# Nanobody recognition of a MAD1-like protein

The target is the mitotic spindle assembly checkpoint protein MAD1-like, from Bilateria.

Target sequence: MTKYFLTIADIKAQLSTAELKNKRLMEAFKKTSQEFREVCYQLTGYKIDIPCTNQYRLMSMYAESPDDFIVFQQTSTGEMQLLATDFSATMSHFIETYLQKNDSIPAFLSSVTLDLFSRQTLML

Starting nanobody, numbered sequentially rather than by an antibody scheme: QVQLVESGGGLVQAGGSLRLSCAASGSISDALYVGWYRQAPGKQRELVAAILETGIPLYADSVKGRFTLSRDNAKNTVYLQMNSLKPEDTAVYYCNVKRTEKYWGQGTQVTVSS

Co-folded model of the target and the binder:
């Protein structure tokens, strides 16, 4: 008689418990990640997604069209470079002032936010 | 209002070069940007490169480092130098001037073989 035997039923029960725990952990992770993204959107005014590796697509909450997005490419050295999009190509003065001359993505994004917001509030 | 005429397209082998030209019928100095779009069969037209009114060039990721945009204000002409061409660069290339609206040329075919 050996006291180290696990039955097939015991092994199946352990597997089922582990699978349930894993599912619950994944659900909790998704919820927390979604909540964090929503808070970032509310506080910064930008929704960020990742269309492919090392590209970050930003859309302002004040965007006039779903096509009005900004894309940055992160280089191998960690530098963020602005890519051409229909929308970013219209932002020449903000690009010159805040990206080229002052090397500040936060200032650039803030200036775009203020510009888009002013369009909505001044239409009346 | 502004008429745009593209030229310089054609057939080229992979690794080759082409230079596209876009001649405008009038001044384009007040445009938000002047640039090049391309459209492959069955795909949406995409911005490839734009030169902004400040003179800053922007590029799409797929062409950055291989394509160079330049402008000759005296001739109202914009050039796209296309180096290290790939079969994926095969498309109709359109010159574009953006003001309130977009103004388009008729396009020039670029075909990159094997």
């Amino acid at each position: 008689m050996t006291k180290y035997f696990l039955t097939i039923a015991d092994i199946k029960a352990q597997l089922s418990t582990a699978e349930l725990k894993n599912k619950r952990l994944m659900e909790a992770f998704k919820k927390t990640s979604q909540e964090f993204r929503e808070v970032c959107y509310q506080l910064t005014g930008y929704k960020i997604d990742i269309p492919c590796t090392n590209q970050y697509r930003l859309m302002s909450m004040y965007a006039e069209s779903p096509d009005d997005f900004i894309v940055f490419q992160q280089t191998s050295t960690g530098e963020m470079q602005l890519l051409a999009t229909d929308f970013s190509a219209t932002m020449s003065h903000f690009i010159e002032t805040y990206l080229q001359k002052n090397d500040s993505i936060p200032a650039f994004l803030s200036s775009v936010t203020l510009d888009l917001f002013s369009r909505q509030t001044l239409m009346l | 209002q502004v008429q745009l005429v593209e030229s310089g397209g054609g057939l080229v082998q992979a690794g080759g070069s082409l230079r596209l030209s876009c001649a405008a019928s009038g001044s384009i100095s007040d445009a938000l940007y002047v640039g090049w779009y391309r459209q492959a069969p069955g795909k949406q037209r995409e911005l490839v490169a734009a030169i902004l009114e400040t003179g800053i060039p922007l590029y799409a990721d797929s062409v950055k480092g291989r394509f160079t945009l330049s402008r000759d204000n005296a001739k109202n002409t914009v050039y796209l130098q296309m180096n290290s061409l790939k079969p994926e660069d095969t498309a109709v290339y359109y010159c574009n001037v953006k003001r309130t609206e977009k103004y388009w040329g008729q396009g020039t075919q670029v075909t990159v073989s094997s």

All structures and outcomes here are computed predictions, untested by experiment.

1. The Y59E variant's predicted affinity sinks far below that of the starting design, which remains the baseline. Binder Y59, in CDR2, forms a backbone-to-backbone hydrogen bond with target loop residue A84, whereas the variant has no reliable placement. Glutamate has the same backbone groups, so the side chain probably matters too.

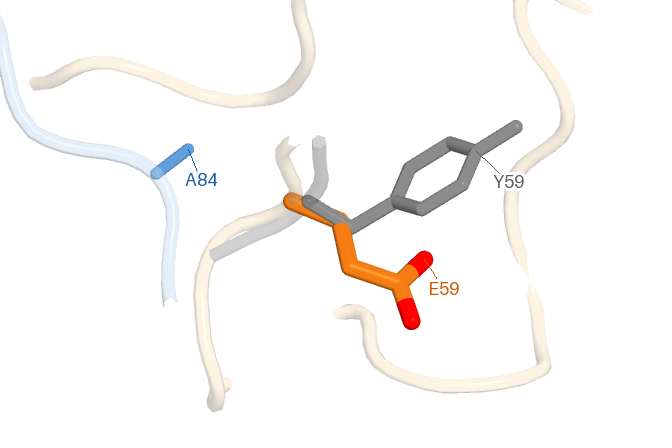
Y59E near target A84, overlaid on the earlier pose, with the old side chain gray, the new one orange and target residues blue. Each close-up shows one of several predicted models, with close polar atoms joined by dashes; the text goes by what most predictions agree on, which may be fewer bonds.

2. In terms of predicted binding, Y33R/L58V is a large step backward. In the baseline, Y33 of CDR1 rests on target helix residue A89, and L58 of CDR2 on target L82 and A84. The candidate finds no convincing orientation. Lost hydrophobic packing is plausible, but neither mutation can be blamed individually.

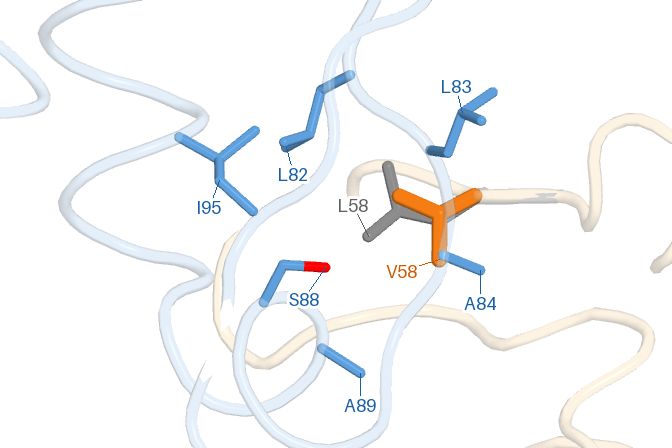
L58V overlaid on the earlier pose, near target L82, L83 and A84.

3. For the binder carrying L32Q/Y59W, modelled association is favored over the baseline, and both mutations carry forward. Q32 in CDR1 lies against target T90 as leucine did, and W59 keeps the backbone bond to target A84. Binder T54 gains hydrogen bonds to target S92, suggesting a small adjustment of CDR2 that either mutation might cause.

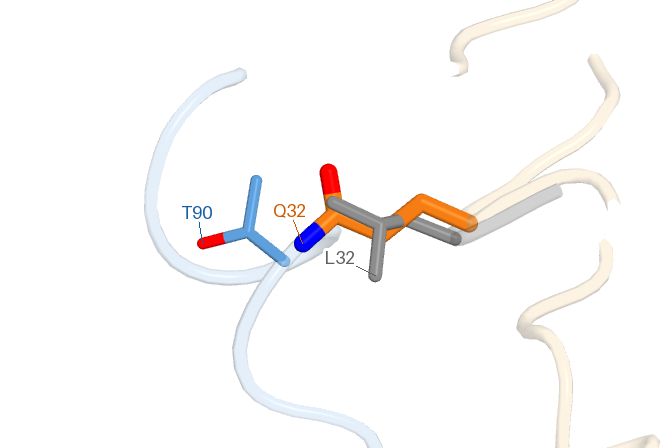
L32Q beside target T90.

4. The sequence containing E53R is predicted to bind far more loosely than the baseline. E53 in CDR2 hydrogen-bonds to target helix residue H93; with arginine, no dependable complex emerges. A longer, oppositely charged side chain may fit poorly beside the histidine.

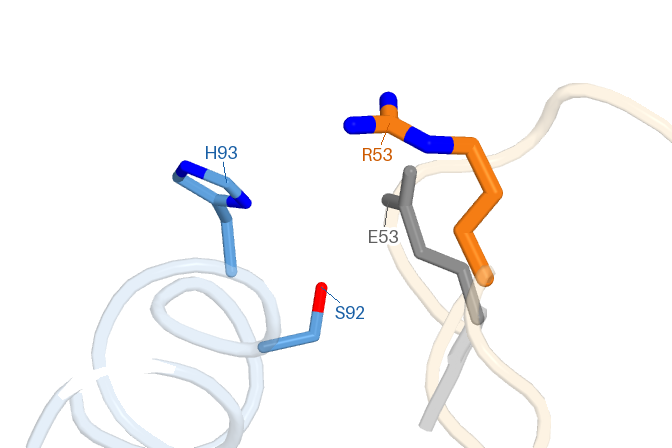
E53R with target S92 and H93.

5. L52V brings a large predicted loss in complex formation. Baseline L52, in CDR2, sits against target A89 and S92, while the valine variant cannot be placed with confidence. Valine is hydrophobic but shorter, so reach or shape may be at fault.

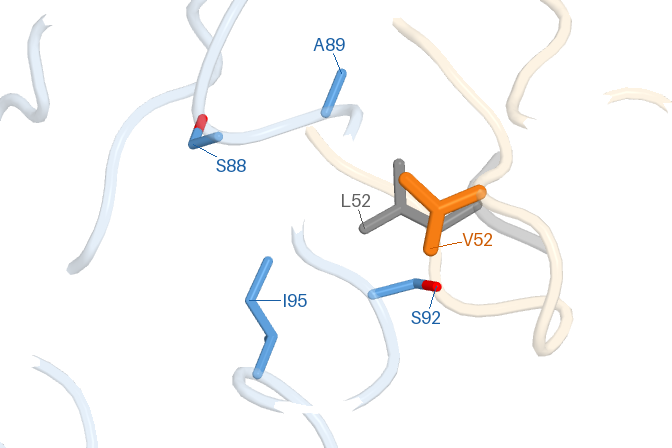
L52V with target S88, A89, S92 and I95.

6. The binder with L52I is expected to underperform the baseline by a wide margin. Leucine's contacts with target A89 and S92 again give way to an uncertain placement. Isoleucine matches leucine in size but branches nearer the backbone, which points to shape as a requirement against this helix.

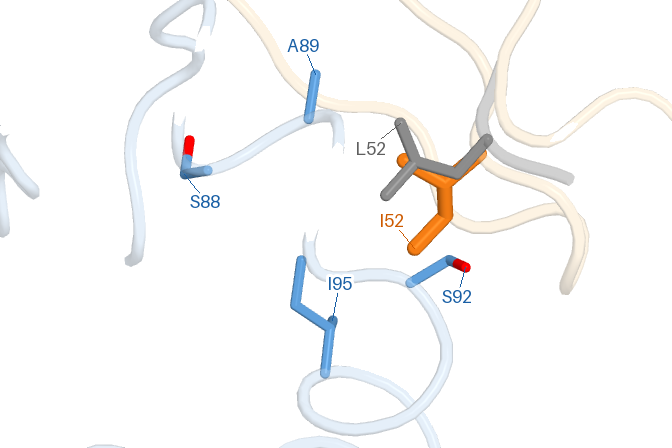
L52I with target S88, A89, S92 and I95.

7. The Q32N variant's computed affinity falls far below the baseline's. The shorter amide still touches target T90, but binder E53 loses its hydrogen bond to target H93. Shortening may disturb the neighboring loops, although these contacts hardly explain so large a drop.

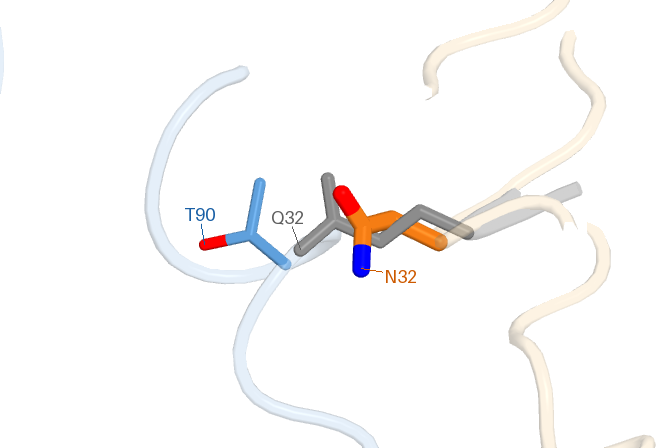
Q32N beside target T90.

8. In terms of predicted binding, K102R is an improvement, and it joins the baseline. K102 in CDR3 forms a salt bridge with target loop residue D86, which arginine only grazes despite keeping the positive charge. Hydrogen bonds from binder E53 to target H93 and from binder T54 to target S92 also disappear. The contacts do not explain the gain.

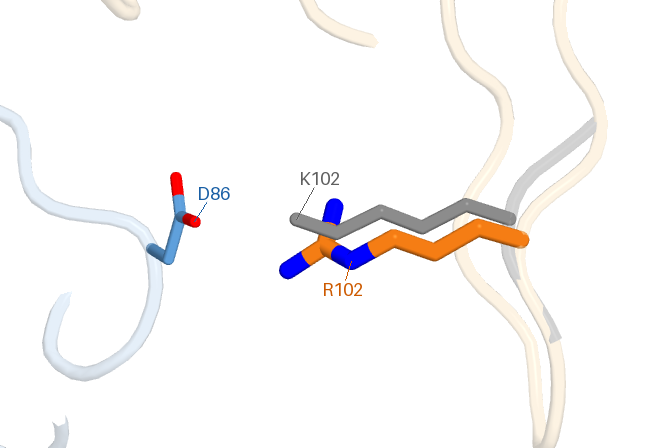
K102R beside target D86.

9. For the binder carrying L58R, modelled association is strongly disfavored relative to the baseline. Leucine lies against target L82 and A84, while the arginine variant has no well-defined position. These nonpolar side chains probably offer little compensation for burying a charge.

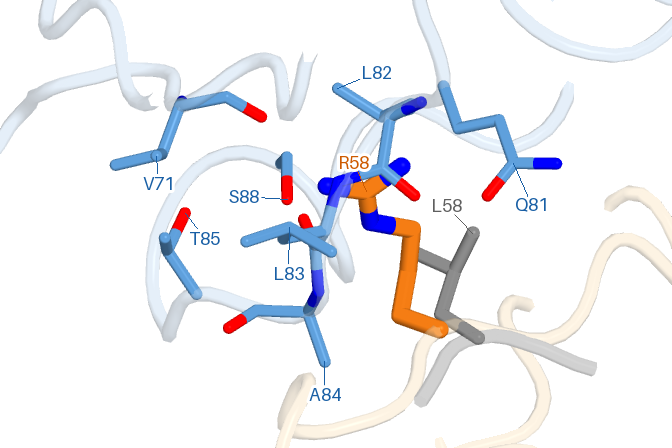
L58R overlaid on the earlier pose, near target Q81, L82, L83 and A84.

10. The sequence containing L52Y/W59M is predicted to bind much more loosely than the baseline, and it docks differently. Y52 leaves target A89 and S92 for target R57, M59 and P66, hydrogen-bonding to the proline's backbone. The binder's own M59 loses the bond to target A84 and has no consistent partner. Either mutation could drive the shift.

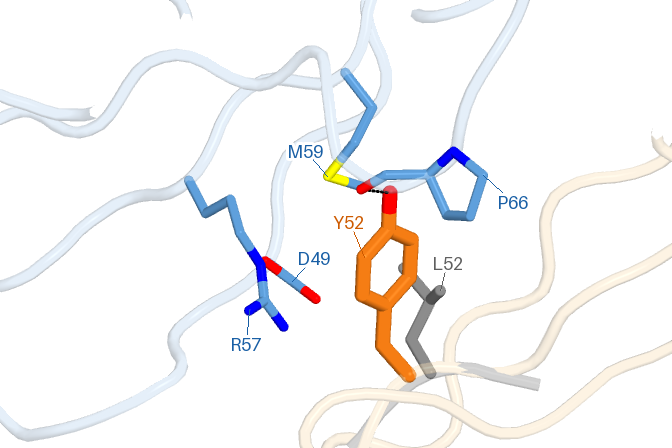
L52Y with target D49, R57, M59 and P66, with the old binder overlaid on the new pose.

11. L52N/L58Y causes a large computed loss in complex formation. The baseline leucines cover target A89 and S92 on the helix, and target L82 and A84 before it; the candidate lacks a trustworthy arrangement. Polarity at binder position 52, bulk at 58, or both may spoil the fit.

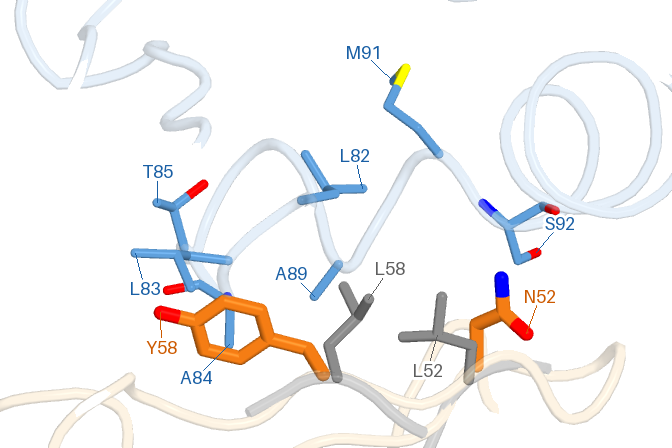
L52N/L58Y overlaid on the earlier pose, near target L82, A84, A89 and S92.

12. The binder with Q32M roughly matches the baseline in predicted binding, and Q32 stays. Methionine keeps the contact with target T90, and binder E53 regains its hydrogen bond to target H93 without evident benefit. Position 32 seems to accept a long, flexible side chain whether polar or not.

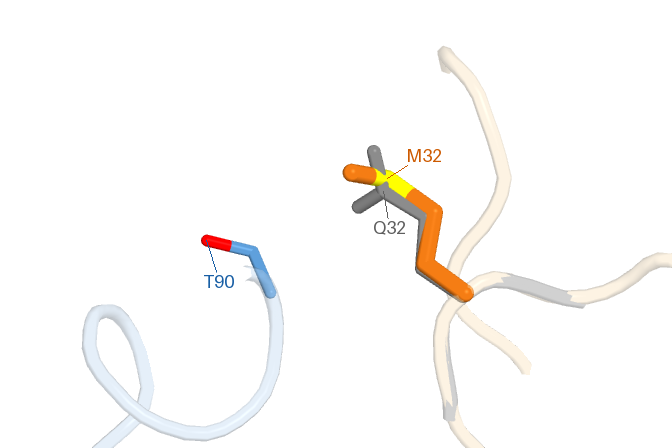
Q32M beside target T90.

13. The E53R/T54V variant's predicted affinity drops far below the baseline's. Beforehand, E53 only brushes target S92, while T54 lies against target S92 and E96; afterward, the binder's placement is uncertain. Valine removes a hydroxyl beside polar residues, but E53R alone is damaging in candidate 4 and may suffice here.

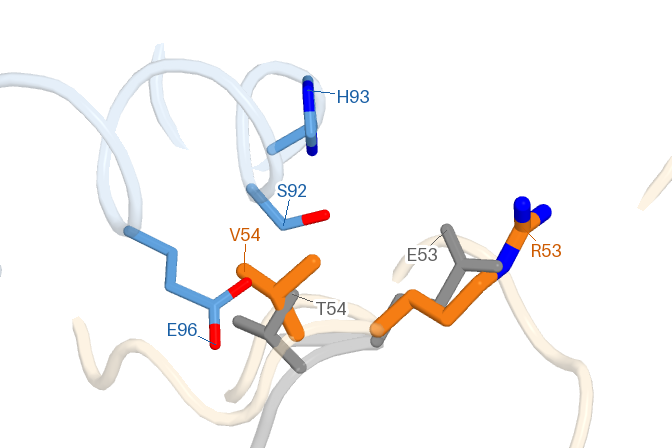
E53R/T54V overlaid on the earlier pose, with target S92, H93 and E96.

14. In terms of modelled binding, Y33L/W59F is a large step back from the baseline. Y33 contacts target A89 and T90, and W59 bonds to the backbone of target A84, but the candidate yields no reliable complex. Both mutations shrink side chains that may support the interface, and their effects cannot be separated.

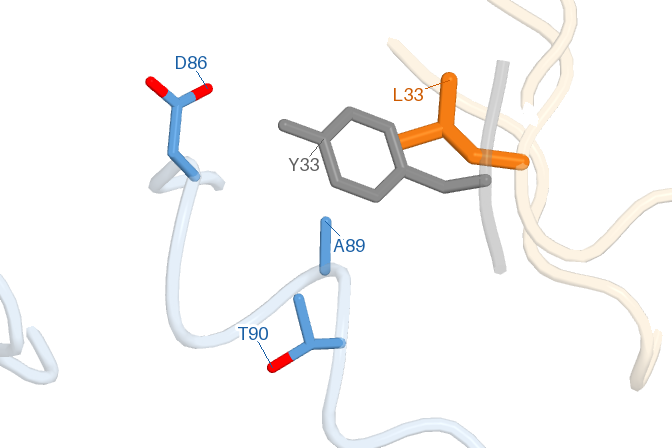
Y33L with target D86, A89 and T90.

15. For the binder carrying E53V, predicted association is heavily disfavored relative to the baseline, with no settled orientation. Glutamate's slight contact with target S92 does not account for this. Since both valine and arginine fare badly, its negative charge or its influence on loop shape may matter.

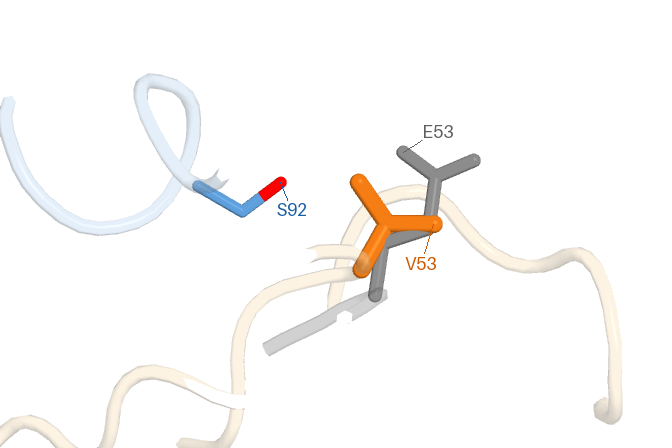
E53V overlaid on the earlier pose, beside target S92.

16. The sequence containing L52V/T54I is expected to bind far more loosely than the baseline. L52 and T54 together meet target A89, S92 and E96, whereas their replacements leave the docking unresolved. L52V is harmful alone in candidate 5, so little can be inferred about T54I.

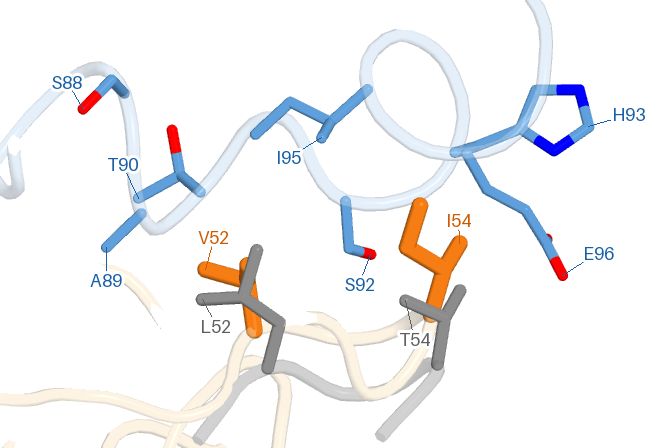
L52V/T54I overlaid on the earlier pose, near target A89, S92 and E96.

17. W59L produces a large predicted loss in complex formation against the baseline. The backbone bond to target A84 survives, and binder D61 even gains a hydrogen bond to target Q55, so the contacts leave the loss unexplained. A large aromatic ring may help brace this stretch of the binder.

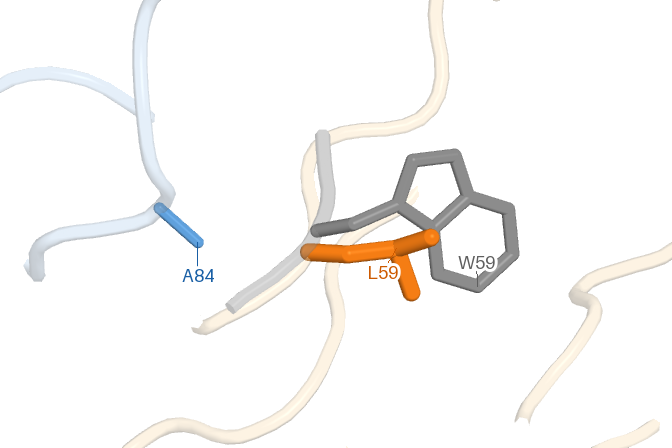
W59L beside target A84.

The best design is candidate 8, which carries L32Q/Y59W/K102R. It is predicted to bind far better than the start, with moderate confidence in its modelled interface.

Final sequence: QVQLVESGGGLVQAGGSLRLSCAASGSISDAQYVGWYRQAPGKQRELVAAILETGIPLWADSVKGRFTLSRDNAKNTVYLQMNSLKPEDTAVYYCNVKRTERYWGQGTQVTVSS

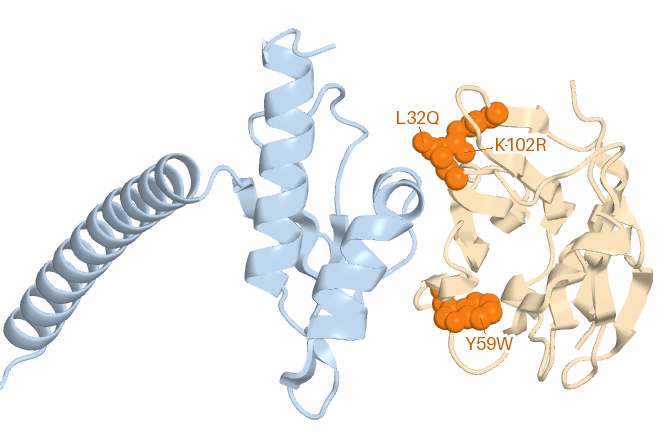
The final complex, with the target pale blue, the binder pale orange and the L32Q/Y59W/K102R side chains as orange spheres.

The predictions favor a binder that covers both the target helix from A89 to Q100 and the preceding stretch from Q81 to D86. On the helix, binder Y33, L52, T54 and I56 supply the packing. Position 52 favors leucine's particular shape over valine or isoleucine, and position 53 favors glutamate over arginine or valine even without a lasting hydrogen bond. Against target T90, binder position 32 accepts glutamine or methionine but disfavors the shorter asparagine.

Along the preceding stretch, the predictions favor nonpolar leucine at binder position 58 and a large aromatic at 59, tryptophan in the best design, whose backbone pairs with target A84. They disfavor arginine at 58 and glutamate or leucine at 59. Binder framework residues Y37, L47, D61 and K64 also contact this stretch, though alternatives are untested. Near target D86, arginine is preferred to lysine at binder position 102. Overall, the predictions favor preserving the shape and chemistry of CDR2, while an added hydrogen bond alone is no sure sign of improvement.